The target is an HTH araC/xylS-type domain-containing protein from Reticulibacter mediterranei.

Target sequence: MEVLRRPLEARAGWEHPTIKRAKEYLREHYAEEVPLQELADAVNMSPFHLARLFRQMVGLPPHAYQTQLRLASAKTLLAQGYSVGYVAHETGFFDQSHFTQQFRRHFLLTPGSYRKTASCS

Starting nanobody, numbered sequentially along the chain: QVQLVESGGGLVQAGGSLRLSCAASGIDISSFRMAWYRQDPGKQRALVARISKYGRTAYDDSVKGRFTISRDNAKNTVHLQMNSLKPEDTAVYYCNAFNLKTLEIYWGQGTQVTVSS

Here is the predicted structure of the unmutated complex.
């Protein structure tokens, strides 16, 4: 199936206004716990409808999208040479073990390996 | 020329209080998440307390109920009110600023807190 995951956004560059606001809220708060109810309140929508619409439009649930924001920032900080423990903490992961698991799942190498390779000069 | 300057550290008896202050220049802290870290000899810096640019706070479990982080964006300062101090709170305390959007990070020089039994 062509354009299976985000048909409207992929074809027209259009983004549902509520989803745009939800993404902006997550971008401003990604290092903090953001319960689904809090996100829903911020965009004036029920939690059930927001979770469904967000997954439909973005291709993942809001909490998974927040994890991607955390991982993107973490990757940049690791490349600057910050320690794995510091980066996990500053980007909002529960602990370094969970951070390592999520980072490896997403980038296919550990944060320590990435830090060593990316900051080598 | 970004500077974070800590003050308010010193020697205090167990059970006492201190108020740490961090004065920022060269940045507008209203755009930054602010935090206090501590460093023990031979260890990496550990988060003590943080406050988002929107005022949301988080604390290490060891200081919950005893320490309070606050910010005054108009004065470009952040504070750590430290109550019911214990000898194990003895450390160098660092002010930290982090912009979640630009990923800019700044550190202060640190202020010593010593709690005598």
């Amino acid at each position: 199936m062509e354009v299976l995951r985000r048909p409207l956004e992929a074809r027209a560059g259009w983004e549902h206004p509520t989803i745009k606001r939800a993404k902006e809220y997550l971008r401003e708060h990604y290092a903090e716990e953001v319960p689904l109810q809090e996100l829903a309140d911020a965009v004036n929508m029920s939690p059930f409808h927001l979770a469904r619409l967000f997954r439909q439009m973005v291709g993942l649930p809001p909490h998974a999208y927040q994890t991607q924001l955390r991982l993107a920032s973490a990757k940049t900080l690791l490349a600057q040479g910050y320690s794995v423990g510091y980066v996990a903490h500053e980007t909002g992961f529960f602990d370094q073990s969970h951070f390592t698991q999520q980072f490896r799942r997403h980038f296919l190498l550990t944060p320590g390996s990435y830090r060593k390779t990316a900051s080598c000069s | 020329q970004v500077q974070l300057v800590e003050s308010g550290g010193g020697l205090v008896q167990a059970g006492g209080s201190l108020r740490l202050s961090c004065a920022a220049s060269g940045i507008d802290i209203s755009s930054f998440r602010m935090a206090w870290y501590r460093q023990d000899p031979g260890k990496q810096r550990a988060l003590v307390a943080r406050i988002s640019k929107y005022g949301r706070t988080a604390y290490d479990d060891s200081v919950k109920g005893r320490f309070t982080i606050s910010r005054d964006n108009a004065k470009n300062t952040v504070h750590l009110q430290m109550n019911s101090l214990k000898p194990e709170d003895t450390a160098v305390y660092y002010c930290n600023a982090f912009n979640l959007k630009t990923l800019e990070i700044y550190w202060g020089q640190g202020t010593q807190v010593t709690v005598s039994s």

Nothing here was measured: the structures and the effects on binding are all computed predictions.

## Position 33

The first mutant carried R33Q, in the nanobody's CDR1, where the arginine formed a salt bridge with the target's E90. Predicted binding was sharply reduced, and the starting design remained the parent. The mutant could not be placed on the target with confidence. Glutamine is shorter and neutral, so losing the charge pair may have mattered in this setting, although one mutant could not establish a general need for charge.

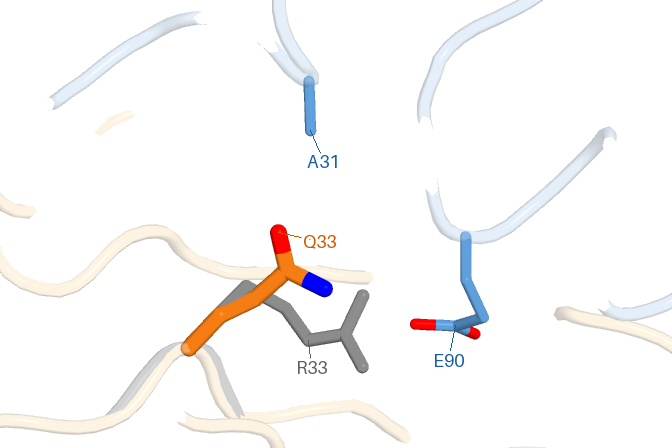
R33Q laid onto the parent's pose near target A31 and E90, with the old side chain gray, the new one orange and target residues blue. In every panel, a dashed line is a polar contact in that particular model; the text counts only contacts that most of the models share.

## Positions 52, 98 and 103

Next came S52G, F98Y and L103F together. In CDR2, S52 lay against the target's E32 and hydrogen-bonded to it. In CDR3, F98 rested on target L77 and E90, and L103 on S73 and T76. This mutant came out far behind in the prediction and was dropped. It had no reliable pose, and the loss could not be assigned to any one replacement.

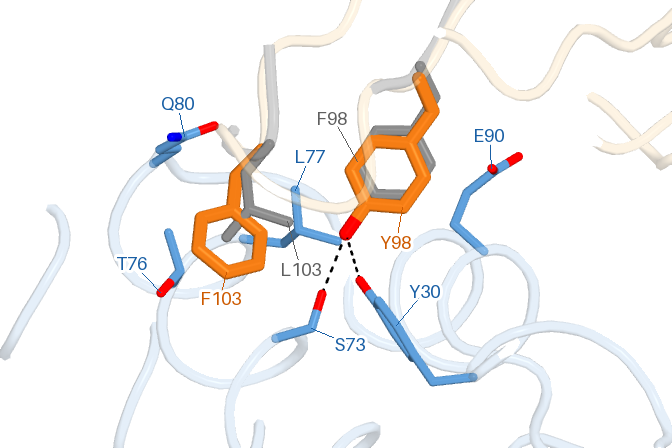
L103F and F98Y beside target Y30, S73, T76, L77, Q80 and E90.

## Position 105

I105G removed a CDR3 side chain that sat against the target's Y82 and Y86. The modelled interaction got much weaker, so the parent stayed. No dependable binding geometry emerged. Glycine leaves nothing to cover the tyrosine rings and makes a loop more flexible, either of which could have contributed.

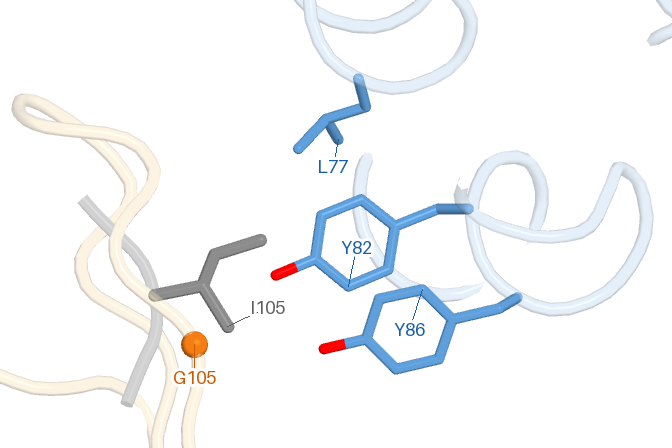
I105G near target L77, Y82 and Y86.

## Position 103

L103M put a flexible, unbranched side chain in place of the leucine touching target S73 and T76. The replacement was expected to reduce affinity and was not kept. Methionine preserved those contacts and also reached target L77, so the contacts alone did not explain the loss. Leucine's shape may simply have fitted better.

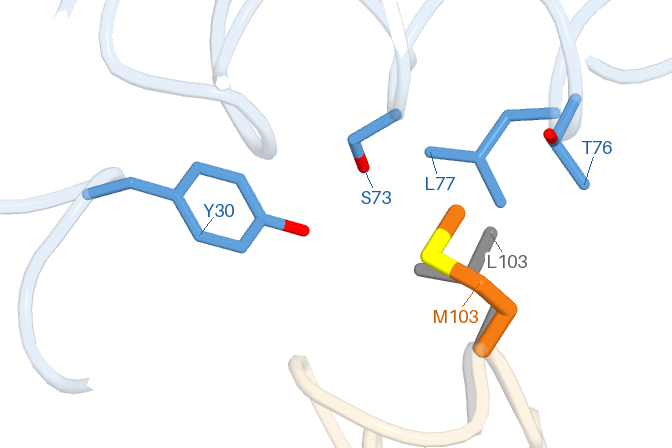
L103M among target Y30, S73, T76 and L77.

## Position 100

L100P changed a CDR3 leucine that leaned on target Y30 and A31 and hydrogen-bonded to Y30 through its backbone. Predicted binding improved, and this mutant became the parent.

Proline kept the packing and the hydrogen bond with Y30 but lost touch with A31. Elsewhere, the nanobody's R33 gained hydrogen bonds to the target backbone at A31, H89 and E90, while its R50 lost the bond to A31. Proline restricts the backbone, and it may have held the loop in a shape suited to this surface.

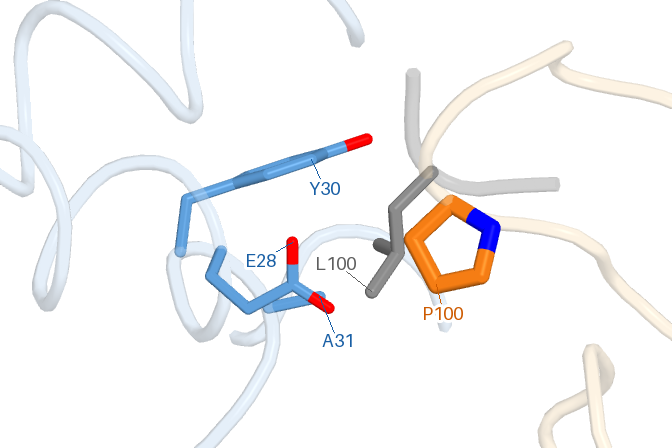
L100P beside target E28, Y30 and A31.

## Position 96

At the base of CDR3, N96K replaced an asparagine that both touched and hydrogen-bonded to the target's Y86. This was predicted to diminish binding greatly, and the parent was retained. Lysine formed a salt bridge with target E90 but gave up Y86, and the nanobody's framework residue Y37 lost its packing on Y86 too. The new charge pair apparently could not pay for the disruption around that ring.

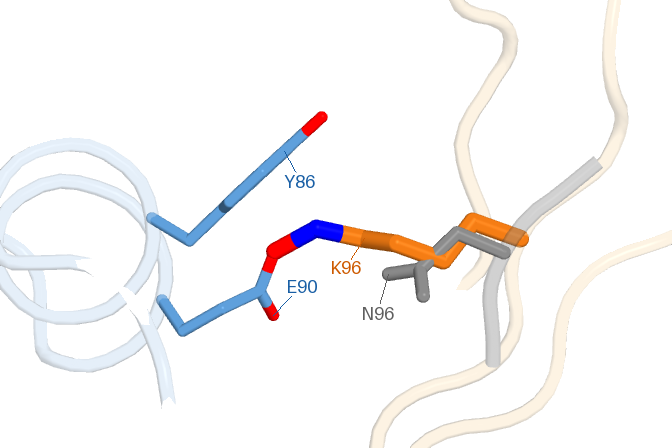
N96K with target Y86 and E90.

## Positions 96, 103 and 105

N96S, L103M and I105Y were combined within CDR3. In the parent, N96 bonded to target Y86, L103 now contacted T76 and L77, and I105 covered Y82 and Y86. The prediction put this mutant well behind, and it was set aside. Its placement on the target was uncertain. L103M had been unfavorable alone in an earlier parent, but its share here was unknown.

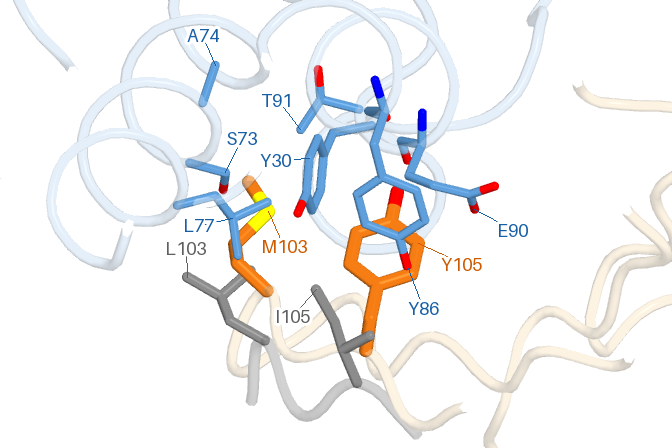
L103M and I105Y laid onto the parent's pose, near target Y30, S73, A74, L77, Y86, E90 and T91.

## Position 53

K53S shortened a CDR2 lysine that was paired with the target's E28. The modelled interaction got weaker, and the lysine stayed. Serine made no lasting contact with the target. The nanobody's K101 took up a salt bridge with E28, but that evidently did not replace what a long, positive side chain offered from position 53.

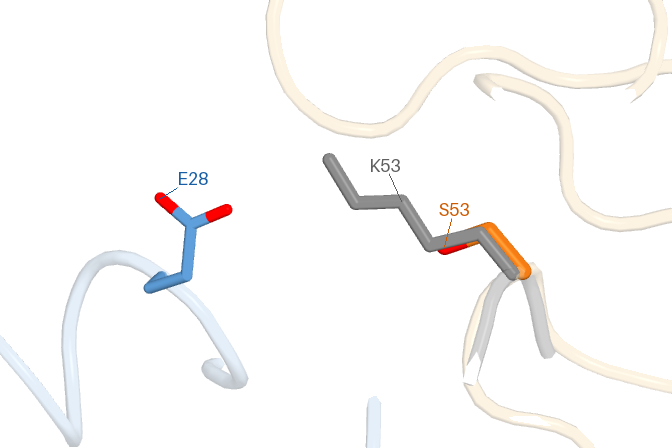
K53S near target E28.

## Positions 52, 98 and 105

Another mutant joined S52A, F98Y and I105Y. The serine touched target E32, the phenylalanine L77 and E90, and the isoleucine Y82 and Y86. A large drop in affinity was expected, leaving the parent in place. No convincing pose was found. F98Y and I105Y had each appeared in an earlier unfavorable combination, which cast suspicion on them, but neither was tested alone.

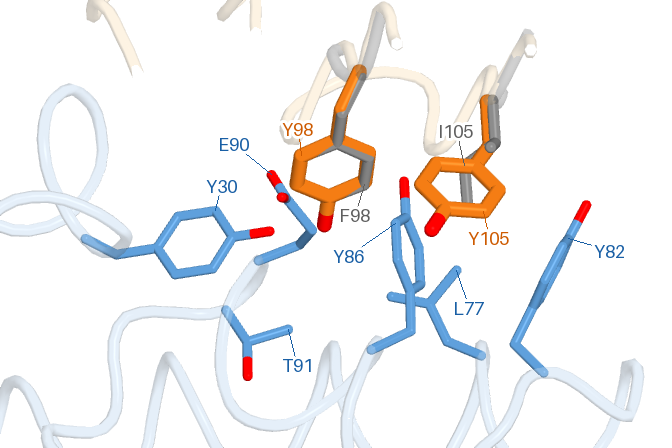
F98Y and I105Y laid onto the parent's pose, near target Y30, L77, Y82, Y86, E90 and T91.

## Position 33 again

R33K exchanged one positive side chain for another. The arginine by now lay against target E90, formed a salt bridge with it, and hydrogen-bonded to the backbone of A31, H89 and E90. The replacement was predicted to boost binding, and it was carried forward alongside L100P.

Lysine kept only the salt bridge and the backbone bond at E90, while the nanobody's K101 gained a salt bridge with target E28. A slimmer side chain may have let the surfaces settle together more comfortably, and arginine's extra bonds seemed dispensable.

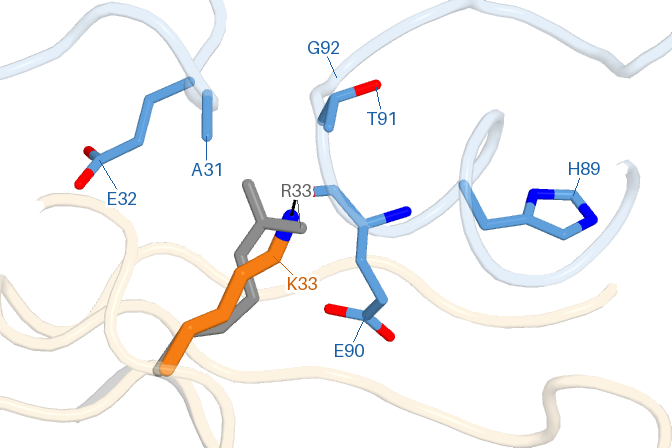
R33K among target A31, E32, H89, E90, T91 and G92.

## Positions 33, 52 and 54

K33Q, S52G and Y54W then arrived together. K33 held the target's E90, and S52 touched E32. Y54, in CDR2, hydrogen-bonded to target E28 and lay across E28, H29 and E32. The mutant came out ahead in the prediction, and all three replacements passed into the new parent.

Glutamine hydrogen-bonded to both the side chain and the backbone of E90, while glycine only grazed E32. Tryptophan covered the same patch as tyrosine, with hydrogen bonds to H29 and the backbone of E28. The nanobody's backbone at positions 53 and 54 now bonded to target E32, perhaps because glycine allowed a closer approach.

No single replacement could claim the gain. But glutamine at 33, so costly in the starting design, was accommodated here, which suggested that the value of a charge there depended on the surrounding residues.

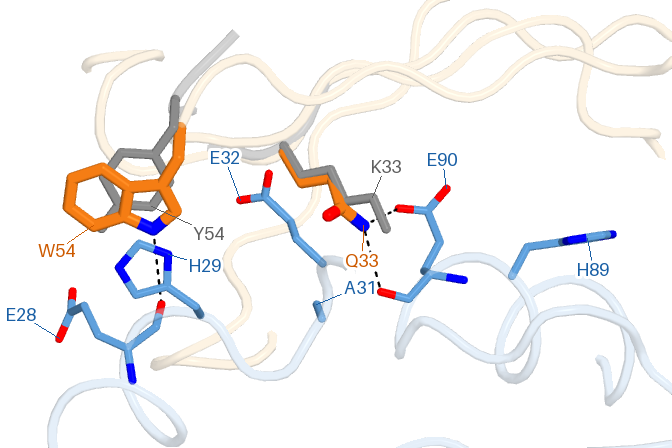
Y54W and K33Q with target E28, H29, A31, E32, H89 and E90.

## Position 105 again

I105K placed a charge where isoleucine met the target's Y82 and Y86. Predicted binding fell steeply, and the mutant was discarded. It lacked a trustworthy pose. Lysine can sit against aromatic rings, but this spot seemed to prefer a compact nonpolar group, possibly because burying a charge there was costly.

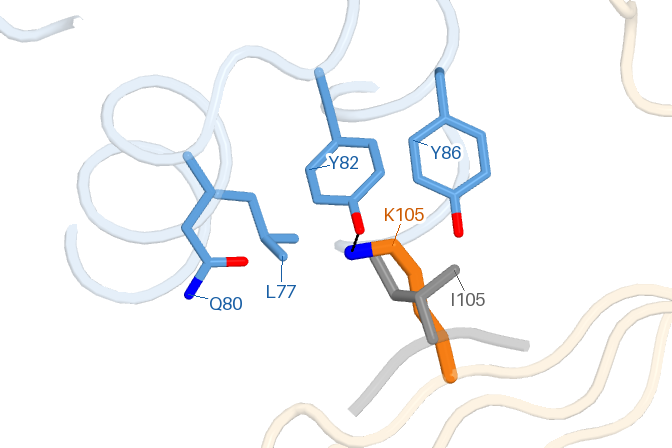
I105K near target L77, Q80, Y82 and Y86.

## Position 54

W54Y restored tyrosine in place of the tryptophan that spanned target E28, H29 and E32 and hydrogen-bonded to each. Predicted binding was essentially unchanged, and the parent kept W54. Tyrosine lay on E28 and H29 and bonded to E28, without the contacts to E32. This suggested that the earlier gain owed more to Q33, G52 or their combination than to tryptophan.

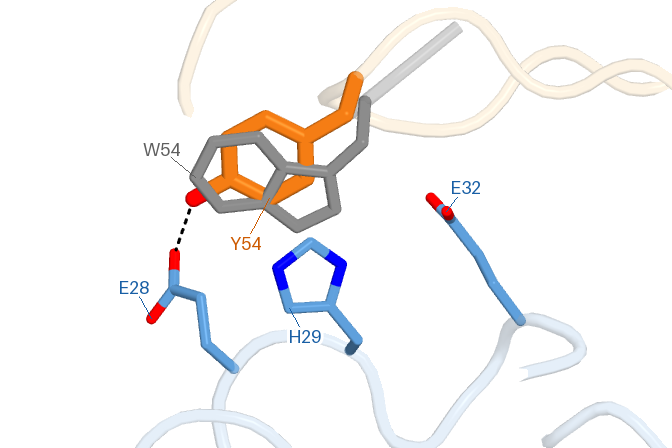
W54Y beside target E28, H29 and E32.

## Position 96 again

N96D swapped the asparagine bonded to target Y86 for an acid of nearly the same shape. The mutant came out about level in the prediction and was not adopted. Aspartate kept both the hydrogen bond and the packing with Y86, though its negative charge lay near target E90. Taken with the lysine mutant, this implied that fitting against Y86 mattered more than complementing the nearby charge.

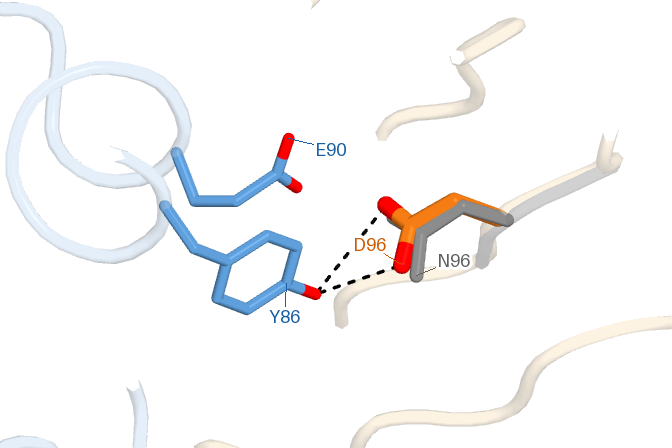
N96D with target Y86 and E90.

## Position 103 again

L103I moved the branch point of a side chain that, in this parent, touched only the target's T76. The modelled interaction became far weaker, so leucine stayed. Isoleucine reached target S73, T76 and L77, and the nanobody's I105 also gained contact with L77. As with methionine, wider contact did not account for the outcome. Branching next to the backbone may have strained the loop.

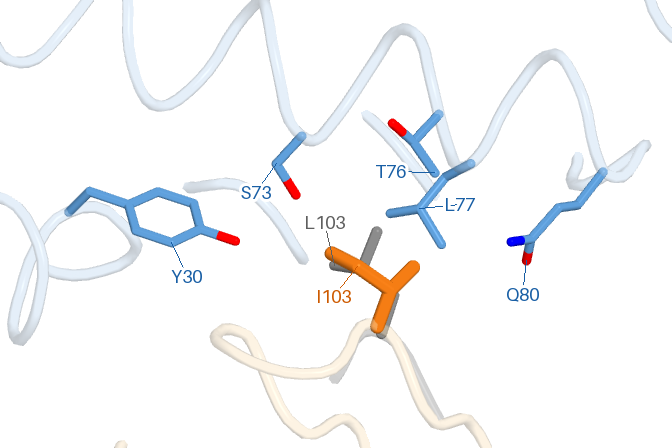
L103I among target Y30, S73, T76, L77 and Q80.

## Positions 50, 96 and 103

R50Q, N96F and L103V were made at once. R50, in CDR2, hydrogen-bonded to the backbone of target H89, while N96 engaged Y86 and L103 touched T76. The combination was expected to reduce affinity severely and went no further. The pose was too uncertain to interpret. Valine branches as isoleucine does, but the shorter residue at 50 or the bulky ring at 96 could equally have been responsible.

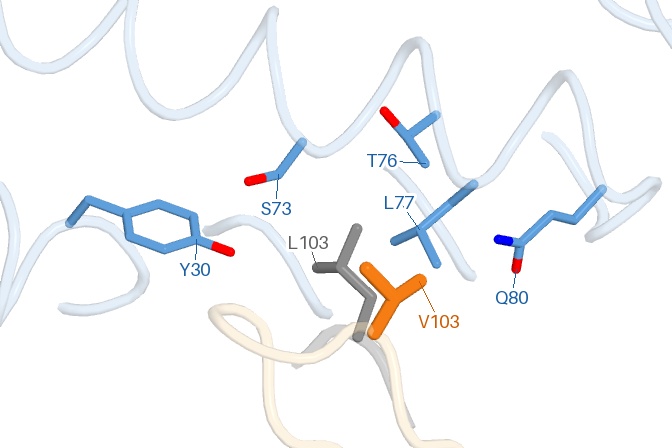
L103V laid onto the parent's pose, near target Y30, S73, T76, L77 and Q80.

## Position 105 once more

I105V trimmed a carbon from the side chain resting on target Y82 and Y86. The prediction showed no real difference in binding, and isoleucine was retained. Valine still met both tyrosines. Unlike glycine or lysine, it offered a branched nonpolar surface, which appeared to be enough.

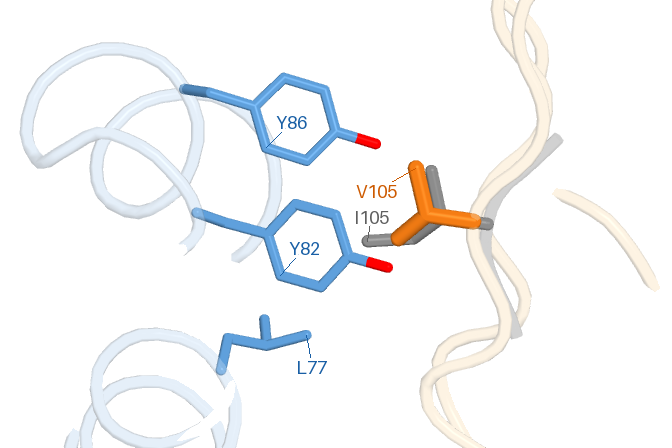
I105V near target L77, Y82 and Y86.

## Position 54 again

W54F substituted a ring with no polar atoms for the tryptophan lying over target E28, H29 and E32. The modelled interaction stayed about as strong, and the parent stood. Phenylalanine covered the same residues and kept the backbone bond to E32, but lost the bonds to E28 and H29. With all three aromatics performing alike, ring packing probably mattered more than side-chain hydrogen bonds.

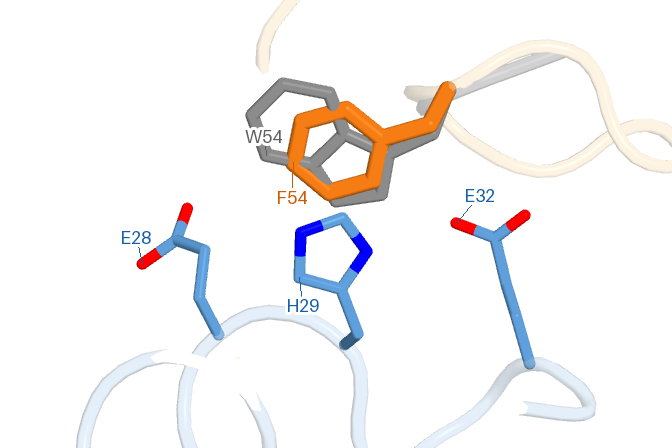
W54F beside target E28, H29 and E32.

## What the target wants

The best design was the parent that emerged from K33Q, S52G and Y54W. Relative to the start it carried R33Q, S52G, Y54W and L100P, and it came out far ahead in the prediction, with a confidently modelled interface.

Final sequence: QVQLVESGGGLVQAGGSLRLSCAASGIDISSFQMAWYRQDPGKQRALVARIGKWGRTAYDDSVKGRFTISRDNAKNTVHLQMNSLKPEDTAVYYCNAFNPKTLEIYWGQGTQVTVSS

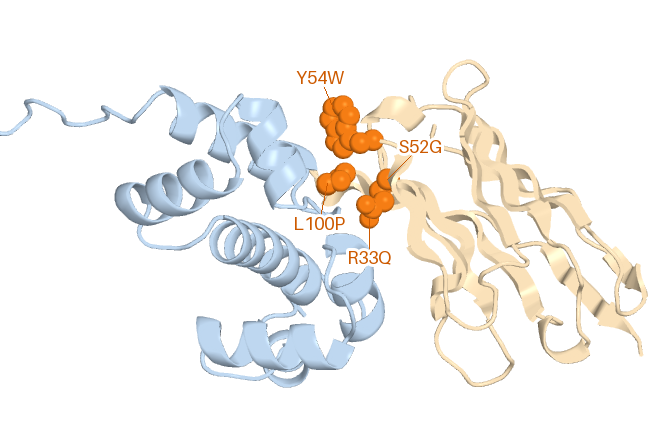
The whole final complex, with the target pale blue, the nanobody pale orange and side chains that differ from the start as orange spheres.

Along the target's stretch from E28 to E32, the predictions favored lysine at nanobody position 53, an aromatic ring at 54 and proline at 100. Nanobody K101 also paired with target E28, and R56 with E32 and E38, though neither was varied. Facing target E90, position 33 did well with a hydrogen-bond donor: lysine, or glutamine in the design that also had G52 and P100.

Around the target's Y82 and Y86, the predictions favored isoleucine or valine at nanobody position 105 and asparagine or aspartate at 96, with framework Y37 and W107 also resting on Y86. Leucine at 103 was preferred against target T76. Nanobody F98, on L77 and E90, and R50, on H89, were changed only in unfavorable combinations, so keeping them was the cautious choice.

The predictions argued against glycine or lysine at nanobody position 105, lysine at 96, serine at 53, and methionine or isoleucine at 103. An added salt bridge or a wider contact was no guarantee of better predicted binding, and side chains that fitted the local shape generally fared best.